A single arginine, on a strand near the target's C-terminus, lay at the center of this binding site, and much of the starting binder's interface was arranged around its positive charge. The target was a DUF3718 domain-containing protein from Silicimonas sp., and the binder was a nanobody. All structures and outcomes described here were computed; none was measured in an assay.

Target sequence: MKIETAALVAMSVLATDALAESPAQPLRGLFCASEAHLDAALIRYQAGENMAVILAQLNEFEQVCTLADRISYIVTAPIALGRAGSSGPFKYRAILVAVQVGANLRQIEPPVAVFFFREMPIENAAMET
Starting nanobody sequence: EVQLLESGGGLVQPGGSLRLSCAASGRTFSIRSMAWFRQAPGKERELVSEITRSGSTNYADSVKGRFTISRDNSKNTLYLQMNSLKPEDTAVYYCNAFVGRGLDFLDYWGQGTLVTVSS

Backbone model:
């Protein structure tokens, strides 16, 4: 299962300087409600465990992570959080502002924080600590 | 789960008015917004109007000034007041609830109510 996001697609599609102002970007892949939930998923995923099994167990009581593979999460203001461990993927926090399902765009009000990862660093992300 | 039941559709002459209602039941506290969509024969379902939990509204350009969306939170009921109806408003109108639980977002749909605008 591929769980990378489409951050590079958003940069290529826009082809504008507006990306530096944290424009809304459509992303797919794994999204979690907190860095701790993202870390828990990544530890097991890097150990070779099936993502569907990981998500079923993490989401036992509340939906804390989701795999956005058929819909797009529209996010803005990505902030780099460093790597998962010394050699793992790059972690990010962003603000989820909308969800795109086919032709339907549904705003998320109030916006919420989401946590995701990339195998390659996002060039324009702000740094946190 | 959320259940949605529409009512108020029917046959009306051009220039007339109708008021659609949608009663929501079940876990309604998870609803982030409600909306009316419509689907005319041979066309894709399109957004007509949306109202958020905070009361912000949005309208398709084709209905602005003629349609008014409103919600009675005490009754969990969504309304669409349709004035100055035109033949191109003929469609099945669907109530929609956009629900959020954690990071999982779901659409719930009613069965639809037919609006026919014809002489």
């Amino acid at each position: 299962m591929k769980i990378e996001t489409a951050a590079l697609v958003a940069m290529s599609v826009l082809a504008t300087d507006a990306l530096a102002e944290s424009p809304a970007q459509p992303l797919r892949g794994l999204f979690c409600a907190s860095e701790a939930h993202l870390d828990a998923a990544l530890i097991r995923y890097q150990a070779g465990e099936n993502m569907a099994v990981i998500l079923a167990q993490l989401n036992e009581f509340e939906q804390v992570c989701t795999l956005a593979d058929r819909i797009s999460y529209i996010v803005t203001a990505p902030i780099a959080l460093g790597r998962a461990g010394s050699s793992g993927p790059f972690k990010y926090r962003a603000i989820l502002v909308a969800v795109q399902v086919g032709a339907n765009l549904r705003q998320i009000e109030p916006p919420v924080a989401v946590f995701f990862f990339r195998e390659m660093p996002i060039e324009n992300a702000a740094m946190e600590t | 789960e959320v259940q949605l039941l529409e009512s108020g559709g029917g046959l009306v002459q051009p220039g007339g008015s109708l008021r659609l209602s949608c009663a929501a039941s079940g876990r309604t506290f998870s609803i982030r917004s409600m909306a009316w969509f419509r689907q005319a024969p041979g066309k894709e379902r399109e957004l007509v109007s949306e109202i958020t939990r905070s009361g912000s509204t949005n309208y398709a350009d084709s209905v602005k000034g003629r349609f008014t969306i409103s919600r009675d939170n005490s009754k969990n009921t969504l309304y669409l007041q349709m004035n100055s109806l035109k033949p191109e408003d003929t469609a099945v109108y669907y109530c929609n609830a956009f629900v959020g639980r954690g990071l999982d977002f779901l659409d719930y749909w009613g069965q639809g109510t037919l609006v026919t605008v014809s002489s």

Residues in both chains are numbered sequentially. The arginine was target R106. In the starting model, binder E50 (CDR2) and D107 (CDR3) formed salt bridges with it, while binder S33 (CDR1) and N96 (CDR3) hydrogen-bonded to it. Next to this polar center, binder F98 and F105 (both CDR3) covered a nonpolar patch that included target Y73, L96, V99 and I108. Binder L103 (CDR3) sat in a second nonpolar pocket lined by target F31, C32, T66 and V114. Binder T52 (CDR2) contacted target E109 at the edge of the site.

The first variant carried S54F in CDR2, and the binder with this substitution was predicted to outbind the parent sequence by a plain margin. S54 had made only marginal contact with target E109. In its place, F54 lay against both E109 and P110. The likely reason is size: a large aromatic ring can cover a proline and the nonpolar part of a glutamate side chain, which a serine is too small to do. S54F was carried forward into the parent sequence.

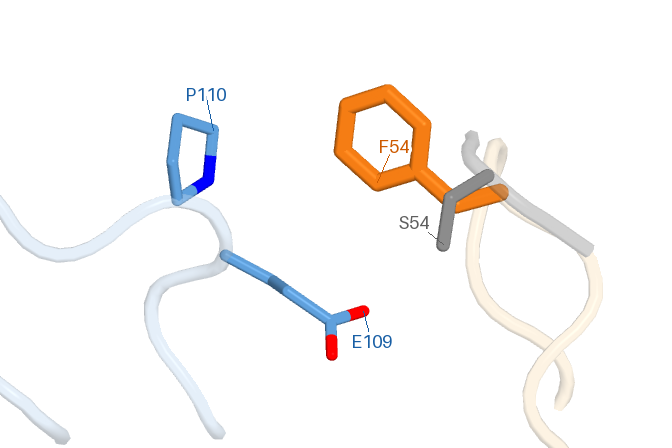
Close-up of S54F near target E109 and P110, with the old side chain in gray, the new one in orange and the target's residues in blue. These views use one predicted model apiece and draw its polar contacts as dashes; the text counts only contacts that most of the models share.

The next variant combined F98Y and L103K, both in CDR3. The predicted call was a large reduction in binding, and the parent sequence was retained. F98 had packed against target V99, R106 and I108. L103 had filled the pocket formed by F31, C32, T66 and V114, and its backbone had hydrogen-bonded to Y73. No reliable pose was obtained for the variant, so its new contacts could not be read. A charged lysine in a nonpolar pocket is a plausible cause, but the two substitutions were not separated.

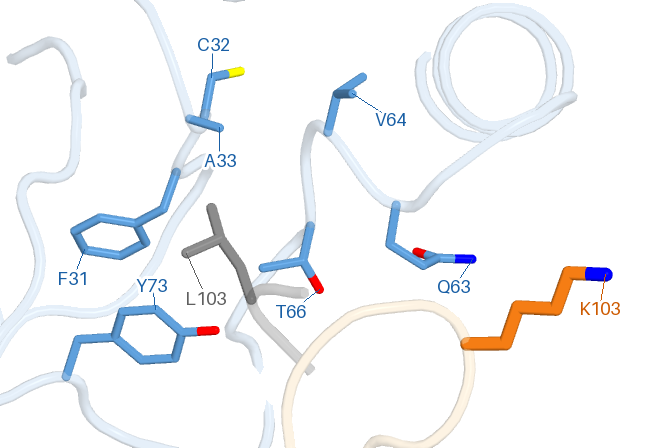
Close-up of L103K, laid onto the parent pose, with target F31, C32, A33, Q63, V64, T66 and Y73.

S33G, in CDR1, was then examined alone. The binder carrying it was predicted to underperform the parent sequence in binding the target, by a plain margin, and it was not kept. S33 had hydrogen-bonded to target R106, whereas G33 made no lasting contact with the target. Glycine has no side chain with which to replace that hydrogen bond, which probably accounts for the loss.

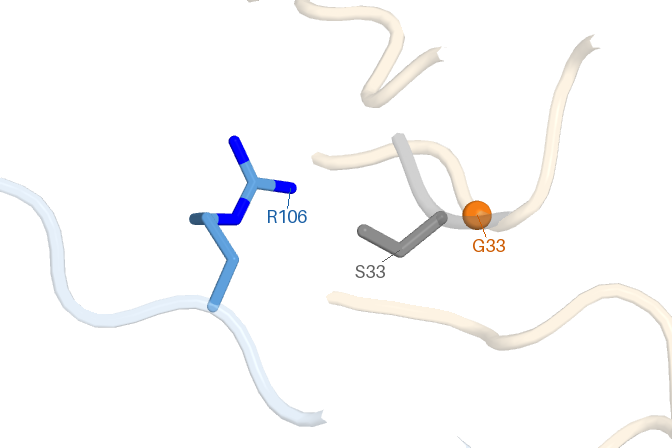
Close-up of S33G beside target R106.

E50L and D107N were introduced together, in CDR2 and CDR3. Relative to the parent sequence, the pair made the binder a much poorer predicted binder of the target, and neither substitution was retained. Both original residues had formed salt bridges with target R106. Leucine and asparagine are uncharged, so the variant gave up both negative charges facing the arginine. That is the probable explanation, although the model did not settle on a dependable pose and the share owed to each substitution is unknown.

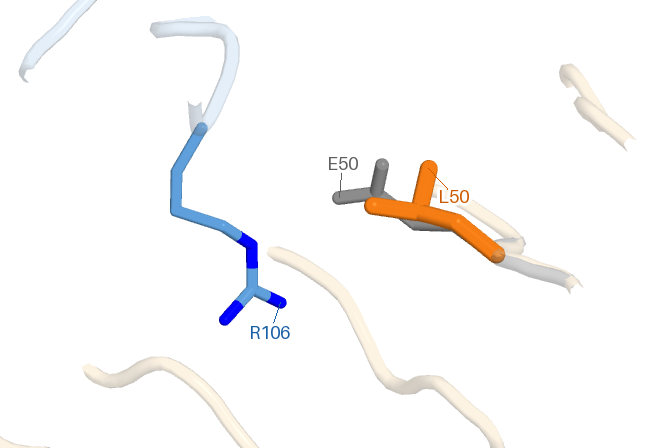
Close-up of E50L, laid onto the parent pose, with target R106.

The following variant paired S33G with F105K in CDR3. Predicted binding went down sharply, and the parent sequence stood. F105 had packed against target Y73, L96, V99 and I108, a largely nonpolar surface, while S33 had hydrogen-bonded to R106. The resulting pose could not be trusted. S33G alone had been predicted to cost less than this, so F105K probably added to the damage; a positive charge is poorly suited to a nonpolar patch.

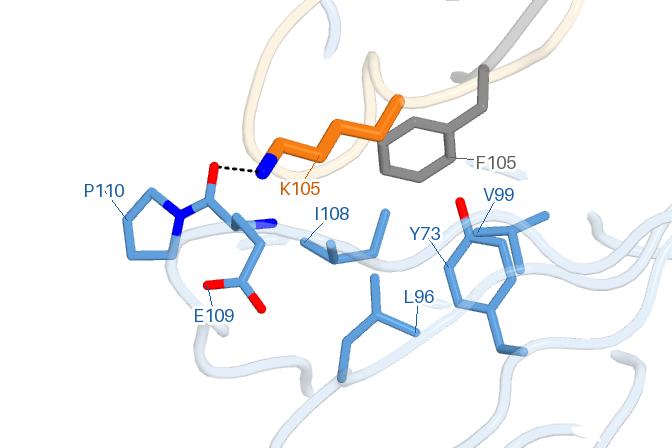
Close-up of F105K with target Y73, L96, V99, I108, E109 and P110.

S33N in CDR1 was combined with R101N in CDR3. The binder bearing both was predicted to engage the target far less tightly than the parent sequence did, and it was set aside. S33 had held its hydrogen bond to target R106, and R101 had made only slight contact with target Q63. Asparagine can also form hydrogen bonds, so the loss of polarity does not explain the result. Its larger size at position 33 may have been a problem, but without a reliable pose this remained open.

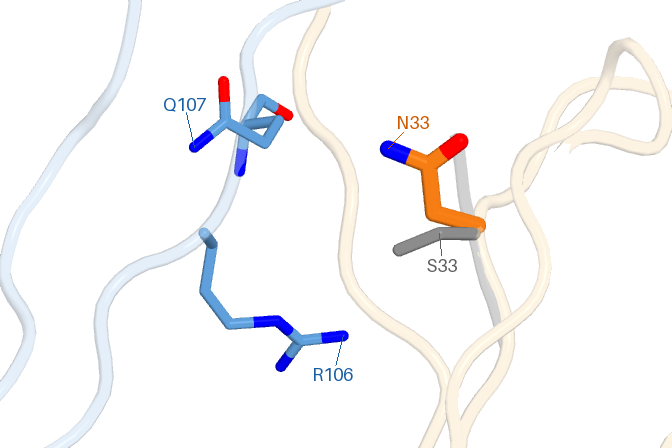
Close-up of S33N, laid onto the parent pose, with target R106 and Q107.

F98R and F105L, both in CDR3, came next. The binder with these substitutions was predicted to underperform the parent sequence by a large margin, so the two phenylalanines stayed. F98 had packed against target V99, R106 and I108, and F105 against Y73, L96, V99 and I108. F98R placed a second positive charge close to R106, and repulsion between the two is a reasonable inference. The contribution of F105L could not be isolated, and no confident structure was available to help.

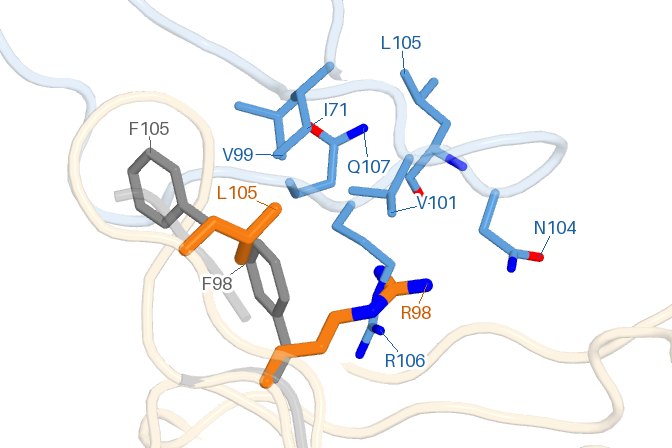
Close-up of F98R and F105L, laid onto the parent pose, with target I71, V99, V101, N104, L105, R106 and Q107.

The next variant joined R32N in CDR1 with L103I in CDR3. The predicted call was a large enhancement of binding, and both substitutions entered the parent sequence. The side chain of R32 had hydrogen-bonded to the backbone of target E109; that of N32 reached the backbone of both Q107 and E109, and also packed against I108. I103 kept the backbone hydrogen bond to Y73 and packed against C32, A33, V64, C65, T66 and V114, although it no longer touched F31. Elsewhere, F98 gained contact with target V101, and D104 with T66. The broader contacts at both positions are consistent with the gain, which cannot be divided between them.

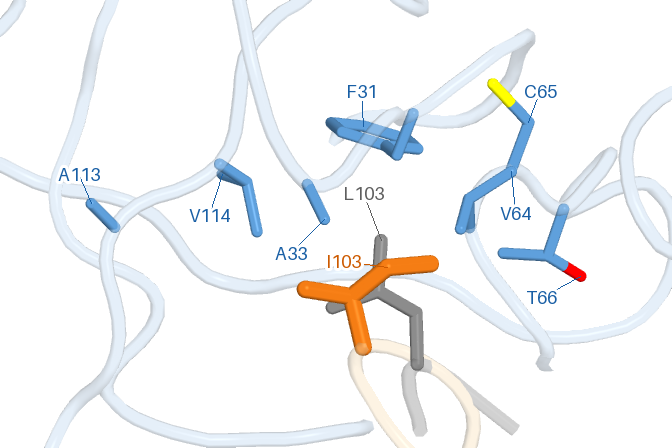
Close-up of L103I with target F31, A33, V64, C65, T66, A113 and V114.

F98K and D107Y were then tested together in CDR3. The binder carrying them was predicted to underperform the new parent sequence in binding the target, again by a large margin, and was not adopted. F98 had packed against target V99, V101, R106 and I108, and D107 had formed a salt bridge with R106. The pair added a positive charge near the arginine and removed a negative one, so unfavorable electrostatics are the likely cause. The pose was too uncertain to show more.

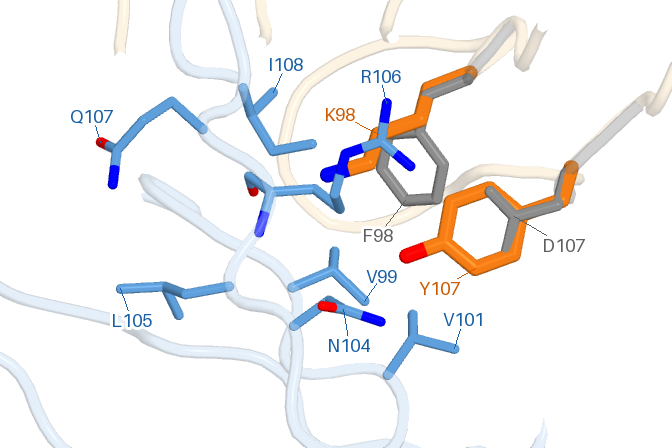
Close-up of F98K and D107Y, laid onto the parent pose, with target V99, V101, N104, L105, R106, Q107 and I108.

F98W and F105I altered the same nonpolar patch without introducing charge. Relative to the parent sequence, they made the binder a much poorer predicted binder of the target, and both were dropped. F98 had covered target V99, V101, R106 and I108, while F105 had packed against L96 and I108. Both replacements are nonpolar, so hydrophobicity alone was evidently not enough. A mismatch in size or shape is possible, but no trustworthy pose was found to confirm it.

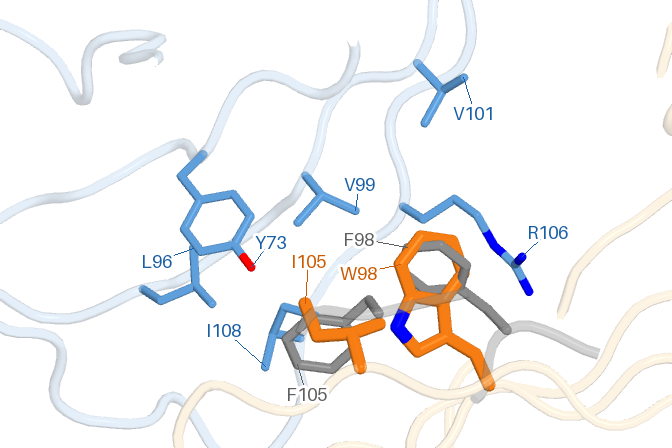
Close-up of F98W and F105I with target Y73, L96, V99, V101, R106 and I108.

F98W appeared again, this time with S33P in CDR1. Predicted binding fell steeply, and the parent sequence was unchanged. S33 had hydrogen-bonded to target R106, an interaction that the nonpolar side chain of proline cannot supply. F98 had made the same four contacts as before. The lost hydrogen bond probably contributed, but F98W was present in both poorly ranked pairs and may have done so too. Again, the model offered no firm pose.

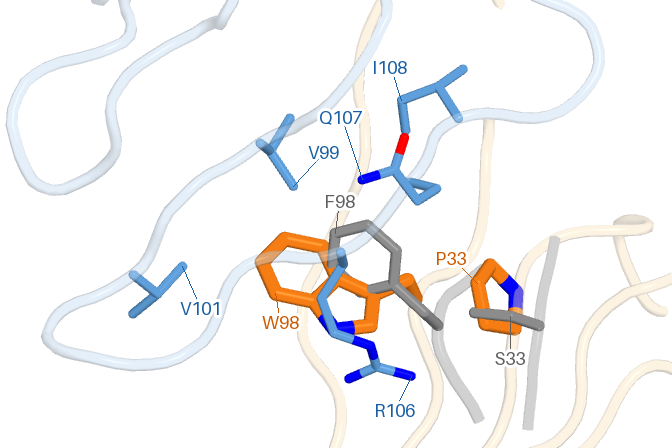
Close-up of S33P and F98W with target V99, V101, R106, Q107 and I108.

N32Q in CDR1 was combined with R101G in CDR3. The binder bearing the two was predicted to engage the target far less tightly than the parent sequence did, and N32 and R101 were kept. Here the altered contacts could be read. The side chain of N32 had hydrogen-bonded to the backbone of target Q107 and E109 and packed against I108; Q32 only grazed E109. R101 had touched Q63 lightly, and G101 made no stable contact. The T52 hydrogen bond to E109 and the F98 contact with V101 were also lost. Glutamine has the same amide group as asparagine on a longer chain, so length seems to have mattered at position 32, with the effect of R101G unresolved.

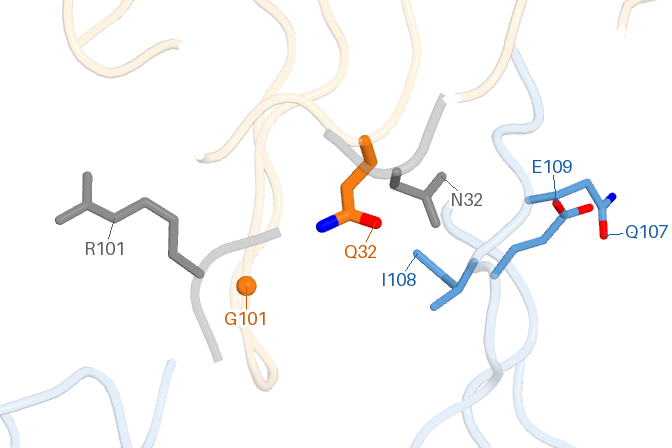
Close-up of N32Q and R101G with target Q107, I108 and E109.

E50Y in CDR2 was paired with F105L in CDR3. The binder with these substitutions was predicted to fall far short of the parent sequence, which was retained. E50 had packed against target R106 and formed a salt bridge with it, and F105 had packed against L96 and I108. Tyrosine carries no negative charge to pair with the arginine, which probably explains part of the loss. F105L may have added to it, but the pose was not clear enough to tell.

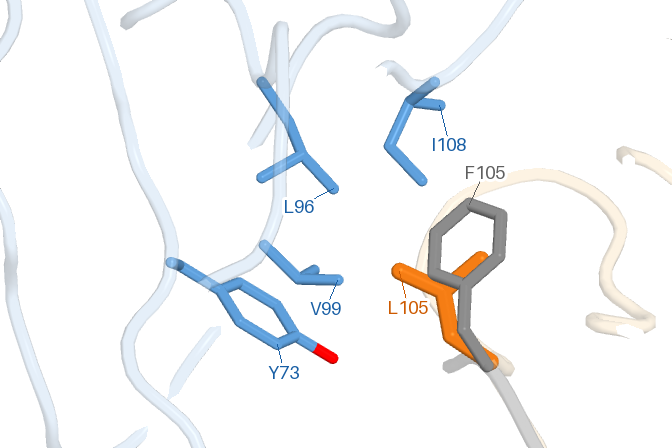
Close-up of F105L with target Y73, L96, V99 and I108.

S33D was tested by itself in CDR1. The predicted call was a large reduction in binding, and S33 was kept. The serine had hydrogen-bonded to target R106. An added negative charge beside an arginine might have been expected to help, so simple charge pairing does not explain this outcome, and the lack of a reliable pose left the cause unknown.

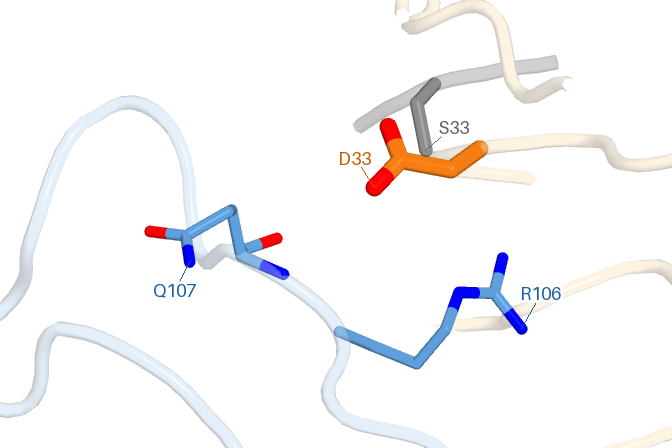
Close-up of S33D with target R106 and Q107.

The last variant combined A35V in CDR1 with F98V in CDR3. The binder carrying both was predicted to outperform the parent sequence in binding the target by a plain margin, and both were carried forward. A35 had scarcely met target R106, whereas V35 packed against it. V98 kept its contacts with V99 and R106 but gave up those with V101 and I108. S33 gained a backbone hydrogen bond to R106, F54 gained one to E109, and R53 packed against E109. In exchange, N32 lost its hydrogen bond to the backbone of Q107, and D107 lost its salt bridge with R106. The added bulk at position 35 may have compensated for the smaller side chain at 98, but the two were never separated.

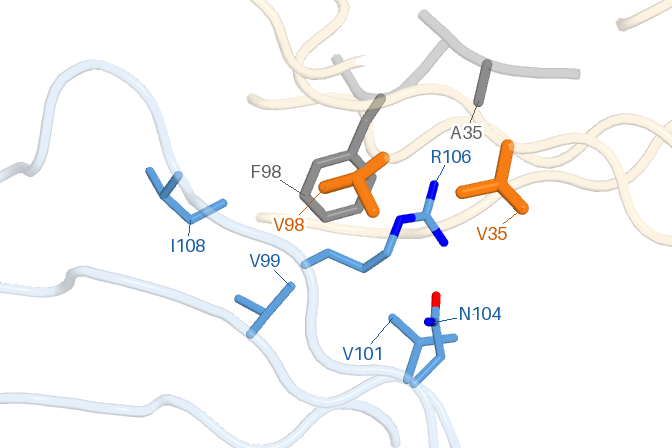
Close-up of A35V and F98V with target V99, V101, N104, R106 and I108.

This last variant was the best overall. It carried S54F, R32N, L103I, A35V and F98V, and was predicted to bind far better than the starting nanobody.

Final nanobody sequence: EVQLLESGGGLVQPGGSLRLSCAASGRTFSINSMVWFRQAPGKERELVSEITRFGSTNYADSVKGRFTISRDNSKNTLYLQMNSLKPEDTAVYYCNAVVGRGIDFLDYWGQGTLVTVSS

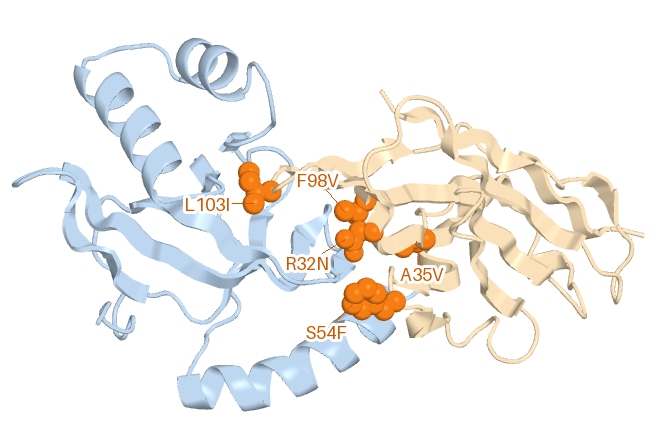
The whole final complex, with the target in pale blue, the binder in pale orange and the side chains that differ from the start as orange spheres.

Taken together, the predictions favor a binder that surrounds target R106 with small polar groups and a negative charge. Position 33 favored serine: glycine and aspartate were each predicted to be worse alone, and asparagine and proline ranked poorly in pairs. E50 kept its salt bridge throughout, and both variants that replaced it with an uncharged residue fell sharply, though always alongside another substitution. D107 is less certain, since its salt bridge was absent from the best design. At position 32, asparagine was favored for its short side chain, which reached the target's backbone near E109.

The nonpolar surfaces called for closely fitted side chains. Isoleucine at 103 suited the pocket around C32, V64, T66 and V114, where lysine appeared in a failed pair. Phenylalanine at 105 was never improved upon; leucine, isoleucine and lysine all featured in poorly ranked pairs. Position 98 accepted valine when valine was also present at 35, while lysine, arginine, tryptophan and tyrosine each appeared only in losing combinations. At the edge of the site, an aromatic residue at 54 was favored against E109 and P110. The predictions therefore advise against adding positive charge near R106 or in the nonpolar patches, and against assuming that any hydrophobic or polar replacement will do.